The target is a viral protein containing a bacterial Ig-like domain, and the binder is a nanobody. All structures and binding effects described here come from computational prediction, not from experiments.

Target sequence: MSAIINHAVASGKVGRGQAIQVNGKFDGLAQPHLVTLSLDGKVVEQIYTDQQGYFKAELDSKGLSVGAHTVSYFLEENTEAGQEHTGDIKVRVTK

Starting nanobody: DVQLQASGGGSVQAGGSLRLSCVASQNIVDLWLVGWYRQVPGSQRERVALISPLGTDYAGSVEGRFTISRDNAKNSIYLQMNNLKPEDSAVYYCRAIRSRSYWGQGTQVTVSS

The predicted pose of the binder on its target:
């Protein structure tokens, strides 16, 4: 296994009620892996990457307050804790 | 930071049952990805069971025998382990995940034939 490079982006700004678009890629994966997405610490989505390591999700912003929020992602390549990939992405909800 | 305190380990004969507990210092067990991992000396730590608002996930080797659950009022998660086998012997760690991992200190489970 070579190095895995996590590239994840989300909408920088969304109006309340608009979907937060999350796109990412985990380089070096040999097969699809489960990605867990959280919004402000609450798990809201679990999806698999494709075979090239891409994933795409739309997160509901309805009910979020105006202001700053955090999308977090987590992927574990195997059952062992030493191979986790995580990160945070800032998102701003506007009126 | 979240602090996790694991307990409930012990010694049992094969076929027996144990229930592990993990108490969190903050009210996160209904929100975060949380669960149990185990480690035998000389091996890497392996995932046993996870729980989140979206559901549960189990390692194949324990499915049908182990049940993860949570009690938000007590800030706790549990692992009910039934039909234990000697190969289940390990230190069991609870884990909570947000943007990084938080680990409990572990509780030893020993299953004798």
């Amino acid at each position: 296994m070579s190095a895995i490079i996590n590239h994840a982006v989300a909408s920088g700004k969304v109006g309340r009620g608009q979907a937060i678009q999350v796109n990412g890629k985990f380089d070096g994966l040999a097969q699809p892996h489960l990605v867990t997405l959280s919004l402000d610490g609450k798990v809201v989505e679990q999806i698999y990457t494709d075979q090239q390591g891409y994933f795409k999700a739309e997160l509901d912003s309805k009910g979020l307050s105006v202001g700053a929020h955090t999308v977090s992602y987590f992927l574990e390549e195997n059952t062992e804790a030493g191979q986790e990939h995580t990160g945070d992405i800032k998102v701003r909800v506007t009126k | 930071d979240v602090q996790l305190q694991a307990s409930g380990g012990g010694s049992v004969q094969a076929g027996g049952s144990l229930r592990l507990s993990c108490v969190a210092s903050q009210n996160i067990v209904d929100l975060w990805l949380v669960g149990w991992y185990r480690q035998v000396p000389g091996s890497q730590r392996e995932r046993v069971a996870l729980i989140s608002p979206l559901g549960t996930d189990y390692a194949g080797s324990v499915e049908g025998r182990f049940t993860i659950s949570r009690d938000n009022a007590k800030n706790s998660i549990y692992l009910q382990m039934n039909n234990l086998k000697p190969e289940d012997s390990a230190v069991y760690y609870c884990r909570a995940i947000r943007s990084r991992s938080y680990w409990g200190q572990g509780t030893q489970v020993t299953v004798s034939s």

Numbering is sequential along each chain rather than by an antibody scheme. The nanobody sits mainly against the target's strands. Its CDR1 and CDR2 loops cover the target's Gly41 to Gln46 stretch, with binder Leu31 hydrogen-bonded backbone to backbone with target Val43. Binder Leu33, Arg95 and Ile97 gather around target Phe74. An acidic patch lies alongside, where binder Arg47 forms a salt bridge with target Glu76, and Arg95 with both Glu76 and Glu84.

## Round 1: Leu54Phe

Leu54Phe, in CDR2, is computed to be unfavorable. The leucine rests against target Val43, Glu45 and Gln46, whereas the variant cannot be placed reliably. A rigid aromatic ring may fit this strand less well in the present arrangement.

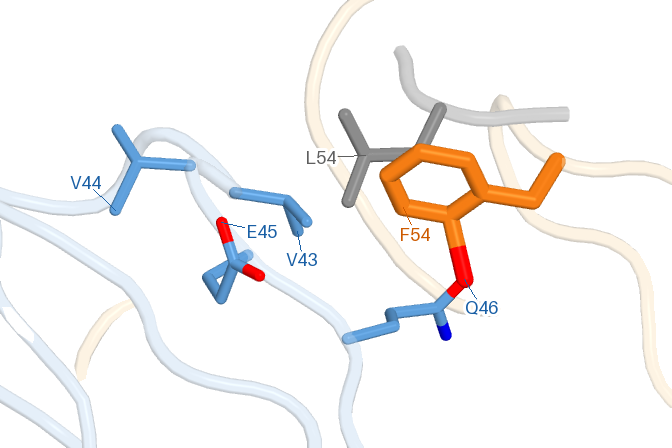
Leu54Phe beside target Val43 to Gln46, with the old side chain gray, the new one orange and target residues blue. Here and below, any dashes link polar atoms that lie close in one sampled model; the text counts only contacts that most of the models share.

## Round 2: Ser52Trp

With Ser52Trp, also in CDR2, computed binding goes down. The small serine lies against target Val43, and with tryptophan the docking becomes uncertain, possibly because there is too little room for an indole ring.

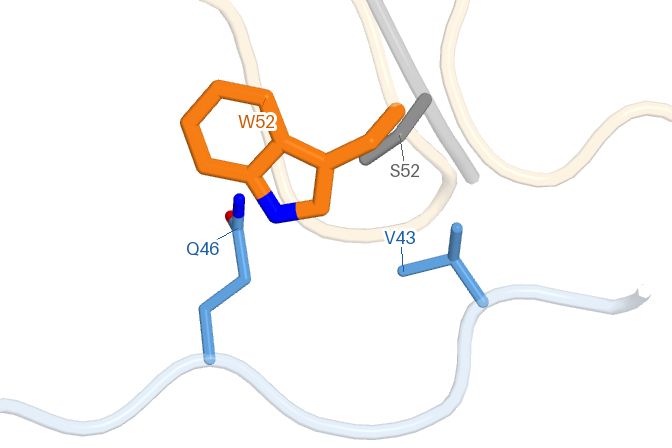
Ser52Trp near target Val43 and Gln46, overlaid on the earlier design's pose.

## Round 3: Leu31Asn

Leu31Asn, in CDR1, is predicted to stabilize the complex. Asparagine keeps the leucine's contact with target Lys42 and its backbone hydrogen bond to Val43. Elsewhere, binder Ser99 now meets target Asp88 and hydrogen-bonds to it. A polar amide may suit the neighboring lysine, though the unchanged local contacts do not explain the gain. This variant becomes the running best.

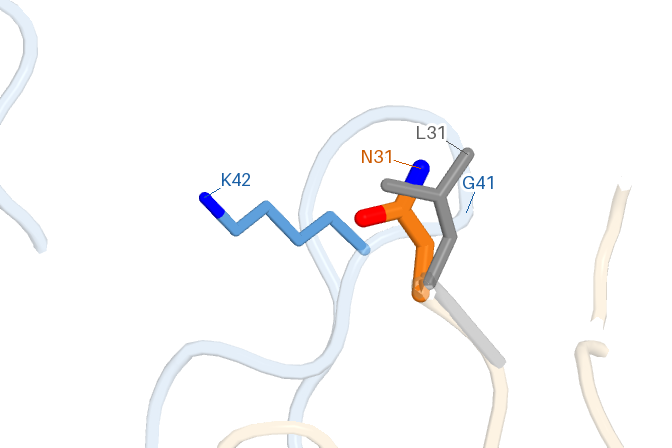
Leu31Asn beside target Gly41 and Lys42.

## Round 4: Asn31Lys, Trp32Tyr, Arg98Ile

Together, Asn31Lys and Trp32Tyr in CDR1 and Arg98Ile in CDR3 are predicted to be very harmful. The original residues line the target's Asp40 to Val43 segment, and the variant has no dependable placement. Lys31 could repel target Lys42, and Ile98 removes a positive charge near target Asp40, but the mutations' effects cannot be separated.

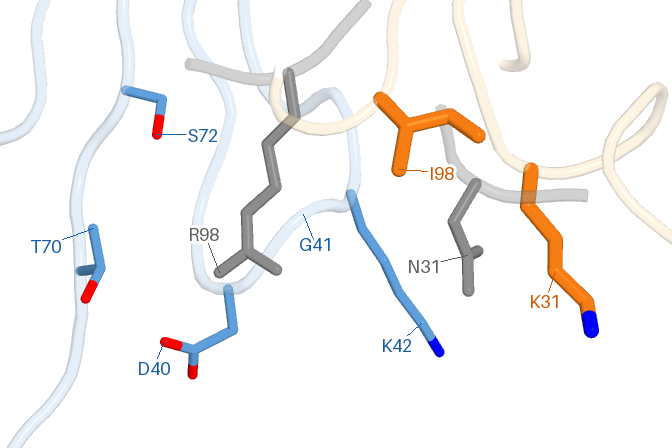
Arg98Ile and Asn31Lys with target Asp40, Gly41, Lys42, Thr70 and Ser72.

## Round 5: Leu54Phe

Leu54Phe, now tried alongside Asn31, sends computed binding sharply down. The leucine's contacts with target Val43, Glu45 and Gln46 again give way to an uncertain pose. Asn31 evidently does not help the interface accommodate the ring.

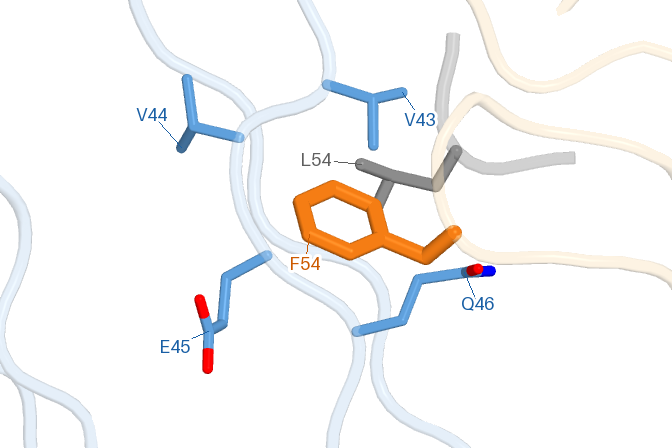
Leu54Phe against target Val43, Val44, Glu45 and Gln46.

## Round 6: Leu54Ala

Leu54Ala is predicted to destabilize the complex. A methyl group probably cannot cover target Val43, Glu45 and Gln46 as leucine does, and no clear binding mode emerges. In this background, leucine fares better than either a smaller or a larger hydrophobic residue.

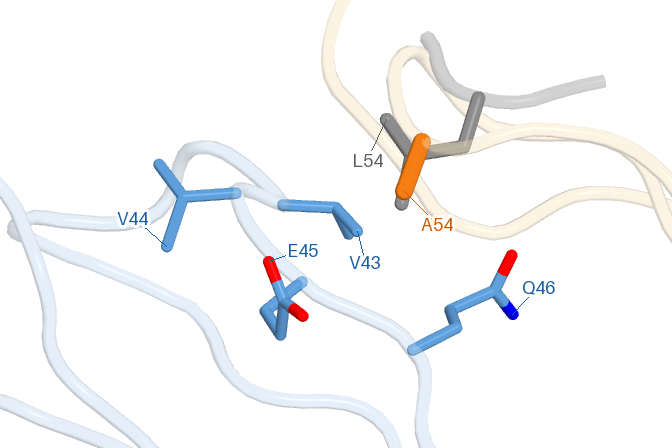
Leu54Ala next to the target strand from Val43 to Gln46.

## Round 7: Ser52Glu

Ser52Glu is computed to be strongly unfavorable. It puts a longer, charged side chain where serine touches hydrophobic target Val43, and the model cannot settle on a pose. Taken with the tryptophan result, this suggests limited space, with charge a possible further cost.

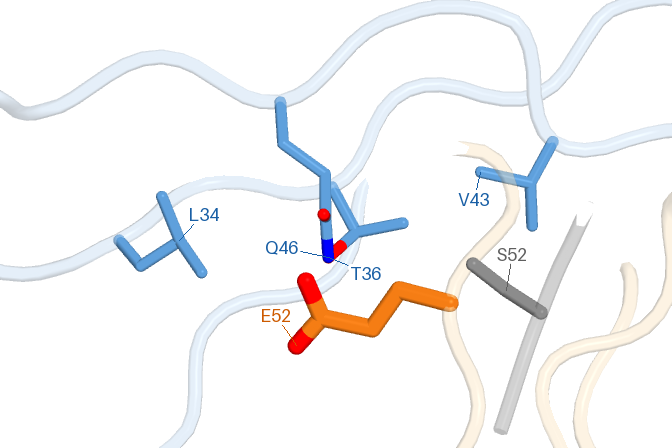
Ser52Glu near target Leu34, Thr36, Val43 and Gln46, superimposed on the earlier design's pose.

## Round 8: Ser101Gly

Computed binding goes down with Ser101Gly in CDR3. The serine hydrogen-bonds to target Glu84, while the glycine variant docks ambiguously. Losing the hydroxyl, or making the loop more flexible, could account for this.

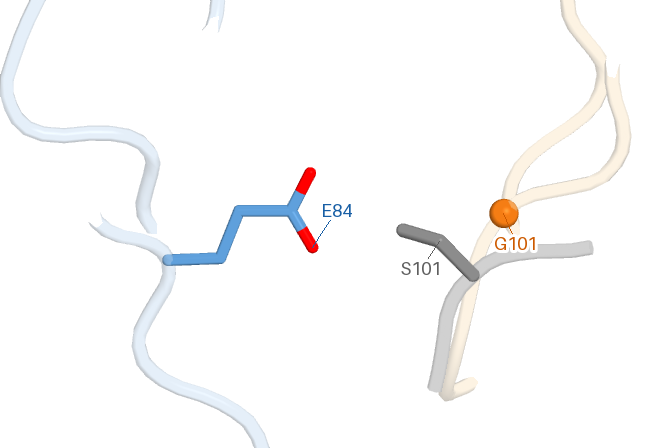
Ser101Gly beside target Glu84.

## Round 9: Asn31Asp, Pro53Trp, Ile97Lys

Asn31Asp, Pro53Trp and Ile97Lys, spread across the CDRs, are predicted to destabilize the complex severely. Binder Asn31 and Pro53 normally meet target Lys42 and Val43, and Ile97 leans on target Phe74. The variant's position is unresolved. Bulk replacing the compact proline and a charge beside the phenyl ring are both plausible causes, but neither is isolated.

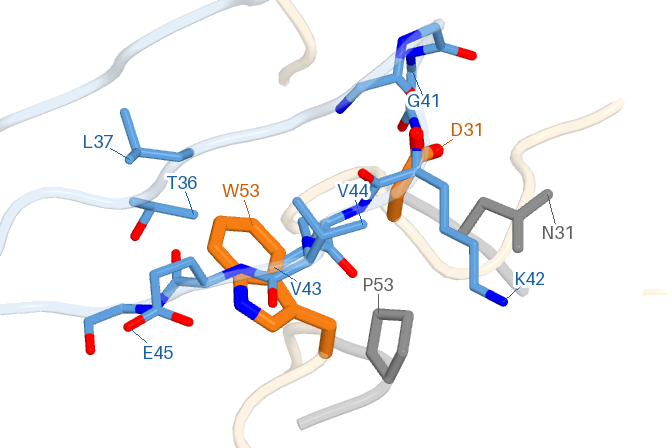
Pro53Trp and Asn31Asp along target Leu39 to Gln46, overlaid on the earlier design's pose.

## Round 10: Arg95Gln

Arg95Gln, in CDR3, is predicted to be very harmful. Arginine lies against target Phe74 and pairs with Glu76 and Glu84, and without it no trustworthy pose is found. Neutral, polar glutamine presumably gives up the salt bridges without offering much hydrophobic contact in return.

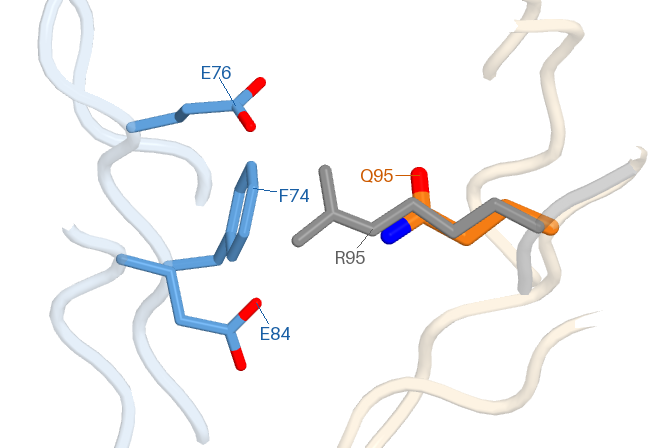
Arg95Gln with target Phe74, Glu76 and Glu84, laid over the earlier design's pose.

## Round 11: Asn31Tyr, Ser52Asp, Leu54Pro

Computed binding falls steeply with Asn31Tyr, Ser52Asp and Leu54Pro. All of these sites face the target's Lys42 to Gln46 strand, and the variant is not convincingly docked. Asp52 brings charge toward target Val43, as glutamate did, and Pro54 may distort CDR2, though any of the mutations could be responsible.

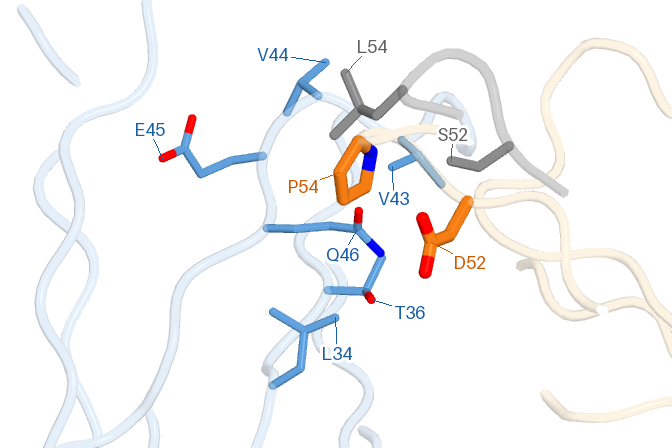
Leu54Pro and Ser52Asp near target Leu34, Thr36 and Val43 to Gln46, shown on the earlier design's pose.

## Round 12: Trp32Phe

Trp32Phe, in CDR1, is computed to be highly unfavorable. Tryptophan covers target Gly41, whose lack of a side chain lets a ring approach the backbone closely. With phenylalanine the placement is doubtful, so the indole's greater area or its hydrogen-bonding NH may matter.

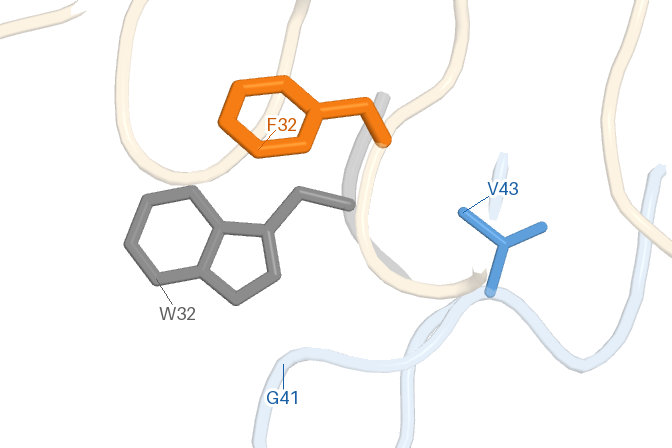
Trp32Phe beside target Gly41 and Val43.

## Round 13: Ile97Ser, Arg98Lys, Ser99Glu

The CDR3 mutations Ile97Ser, Arg98Lys and Ser99Glu are predicted to destabilize the complex greatly. Beforehand, Ile97 touches target Phe74, Arg98 touches Asp40 and Gly41, and Ser99 hydrogen-bonds to Thr86 and Asp88. Afterward, no reliable arrangement remains. Ser97 offers less hydrophobic surface and Glu99 could repel target Asp88, but their shares of the loss are unknown.

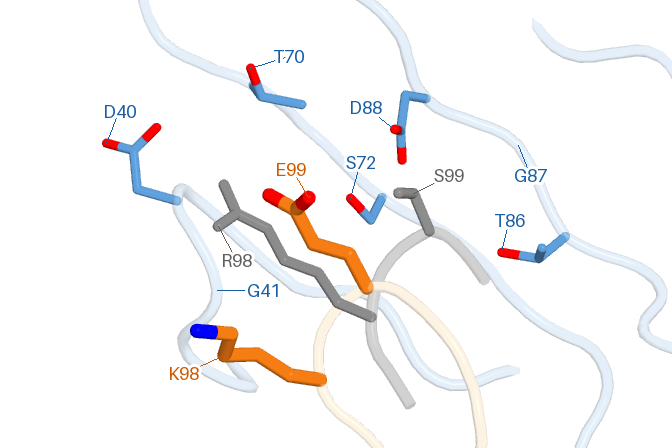
Arg98Lys and Ser99Glu with target Asp40, Gly41, Ser72, Thr86 and Asp88.

## Round 14: Leu50Met

Leu50Met, in CDR2, is predicted to be helpful. Neither side chain makes a consistent contact with the target here, and binder Ser99 loses its close fit against target Asp88. The contacts therefore leave the improvement unexplained. Met50 joins Asn31 in the running best.

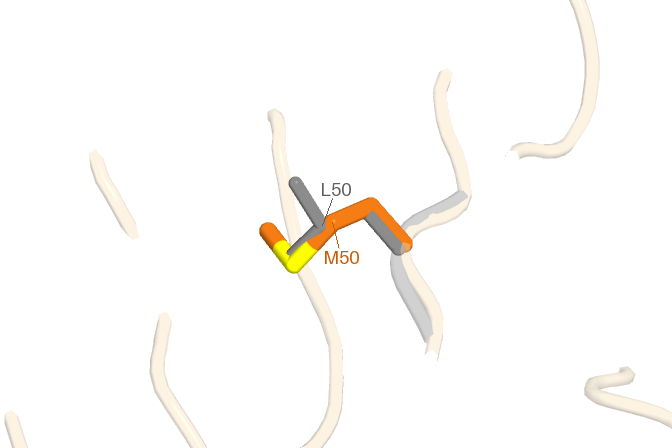
Leu50Met, with no target residue close enough to be drawn.

## Round 15: Arg98Asn

With Arg98Asn in CDR3, computed binding goes up. Asparagine keeps the arginine's contact with target Gly41 and adds hydrogen bonds to that residue's backbone and to target Ser38. Binder Ser101 also reaches target Phe74, while binder Trp32 slips off Gly41 and Leu33 leaves Thr36 and Phe74. The short polar residue seems to suit this turn, its new hydrogen bonds perhaps outweighing those losses. Asn98 is carried forward.

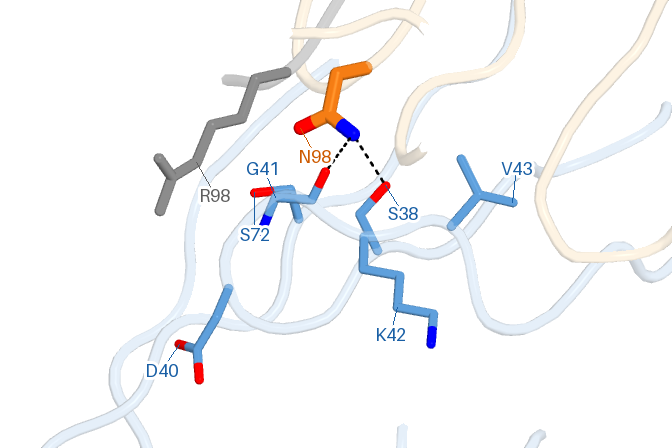
Arg98Asn among target Ser38, Asp40 to Val43, and Ser72.

## Round 16: Leu54Phe, Arg95Leu, Ile97Trp

Leu54Phe, Arg95Leu and Ile97Trp are together computed to be favorable, and the pose shifts. Phe54 covers target Val43 to Gln46, just as leucine did. Leu95 trades the salt bridges with target Glu76 and Glu84 for contact with Phe74. Where isoleucine touched only Phe74, Trp97 spreads across target Thr36, Ser38, Ser72, Tyr73 and Phe74 and hydrogen-bonds to Thr86.

Binder Leu33 returns to target Thr36 and Phe74, and framework Tyr37 meets target Thr79. Meanwhile, binder Trp32 loses a hydrogen bond to the target's Gly41 backbone, Ser52 leaves Val43, and Pro53 leaves Lys42.

Broader hydrophobic coverage may make up for the lost charge pairs, and the shift may accommodate a phenylalanine that was unfavorable alone in earlier backgrounds. No single mutation can be credited, and all three enter the running best.

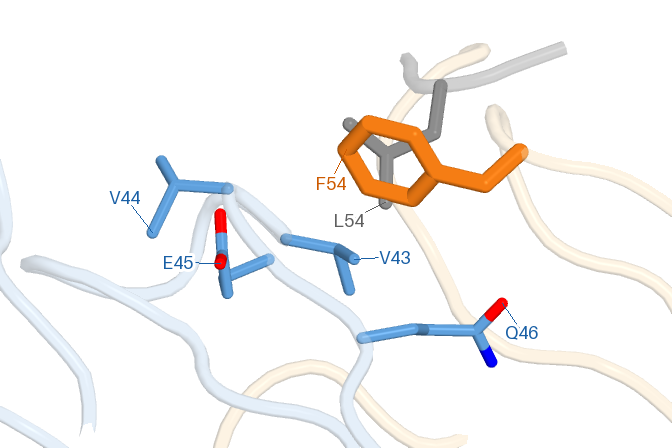
Leu54Phe alongside target Val43, Val44, Glu45 and Gln46.

## Round 17: Ser99His

Ser99His, in CDR3, is predicted to be harmless, leaving computed binding about the same. Serine now only grazes target Ser38, Ser72, Thr86 and Asp88, and histidine does likewise while also brushing Gly41. The position appears peripheral in this pose, and the running best keeps serine.

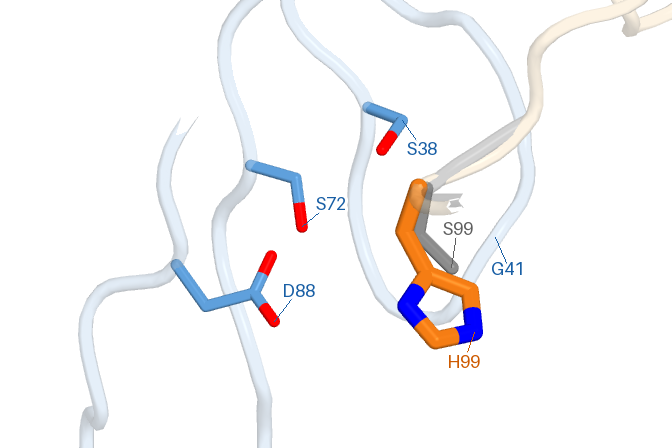
Ser99His near target Ser38, Gly41, Ser72 and Asp88.

## The final design and what the target favors

The best design overall comes from round 16 and carries Leu31Asn, Leu50Met, Leu54Phe, Arg95Leu, Ile97Trp and Arg98Asn. Its predicted binding is far better than the starting nanobody's, and its interface is modelled with confidence.

Final nanobody: DVQLQASGGGSVQAGGSLRLSCVASQNIVDNWLVGWYRQVPGSQRERVAMISPFGTDYAGSVEGRFTISRDNAKNSIYLQMNNLKPEDSAVYYCLAWNSRSYWGQGTQVTVSS

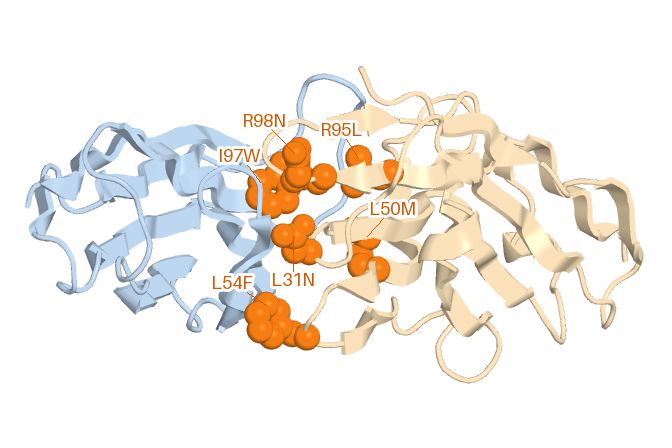
The final complex, with the target pale blue, the binder pale orange and side chains that differ from the start as orange spheres.

The predictions favor hydrophobic cover around target Phe74, supplied by binder Leu33, Leu95 and a broad Trp97. Along the target's Ser38 to Val43 segment, they favor short polar asparagines at binder positions 31 and 98. Target Val43 to Gln46 suits a compact Pro53, a small Ser52, which now hydrogen-bonds to Gln46, and a substantial hydrophobic residue at 54. That residue is leucine in the earlier pose, with phenylalanine favored only in the company of Leu95 and Trp97.

The binder's framework completes the interface along the target's Glu76 to Glu84 loop, with hydrogen bonds from Gln39 to Glu80, Arg45 to Thr79, Arg47 to Asn78 and Trp103 to Glu84. Binder Met50 now touches target Glu76, while binder Asp57 lies close to that same negative charge, a possible remaining weakness.

The predictions argue against bulky or acidic residues at binder position 52, and against shrinking Trp32, Leu54 or Ser101. They also discourage giving up Arg95's salt bridges without hydrophobic contact in their place.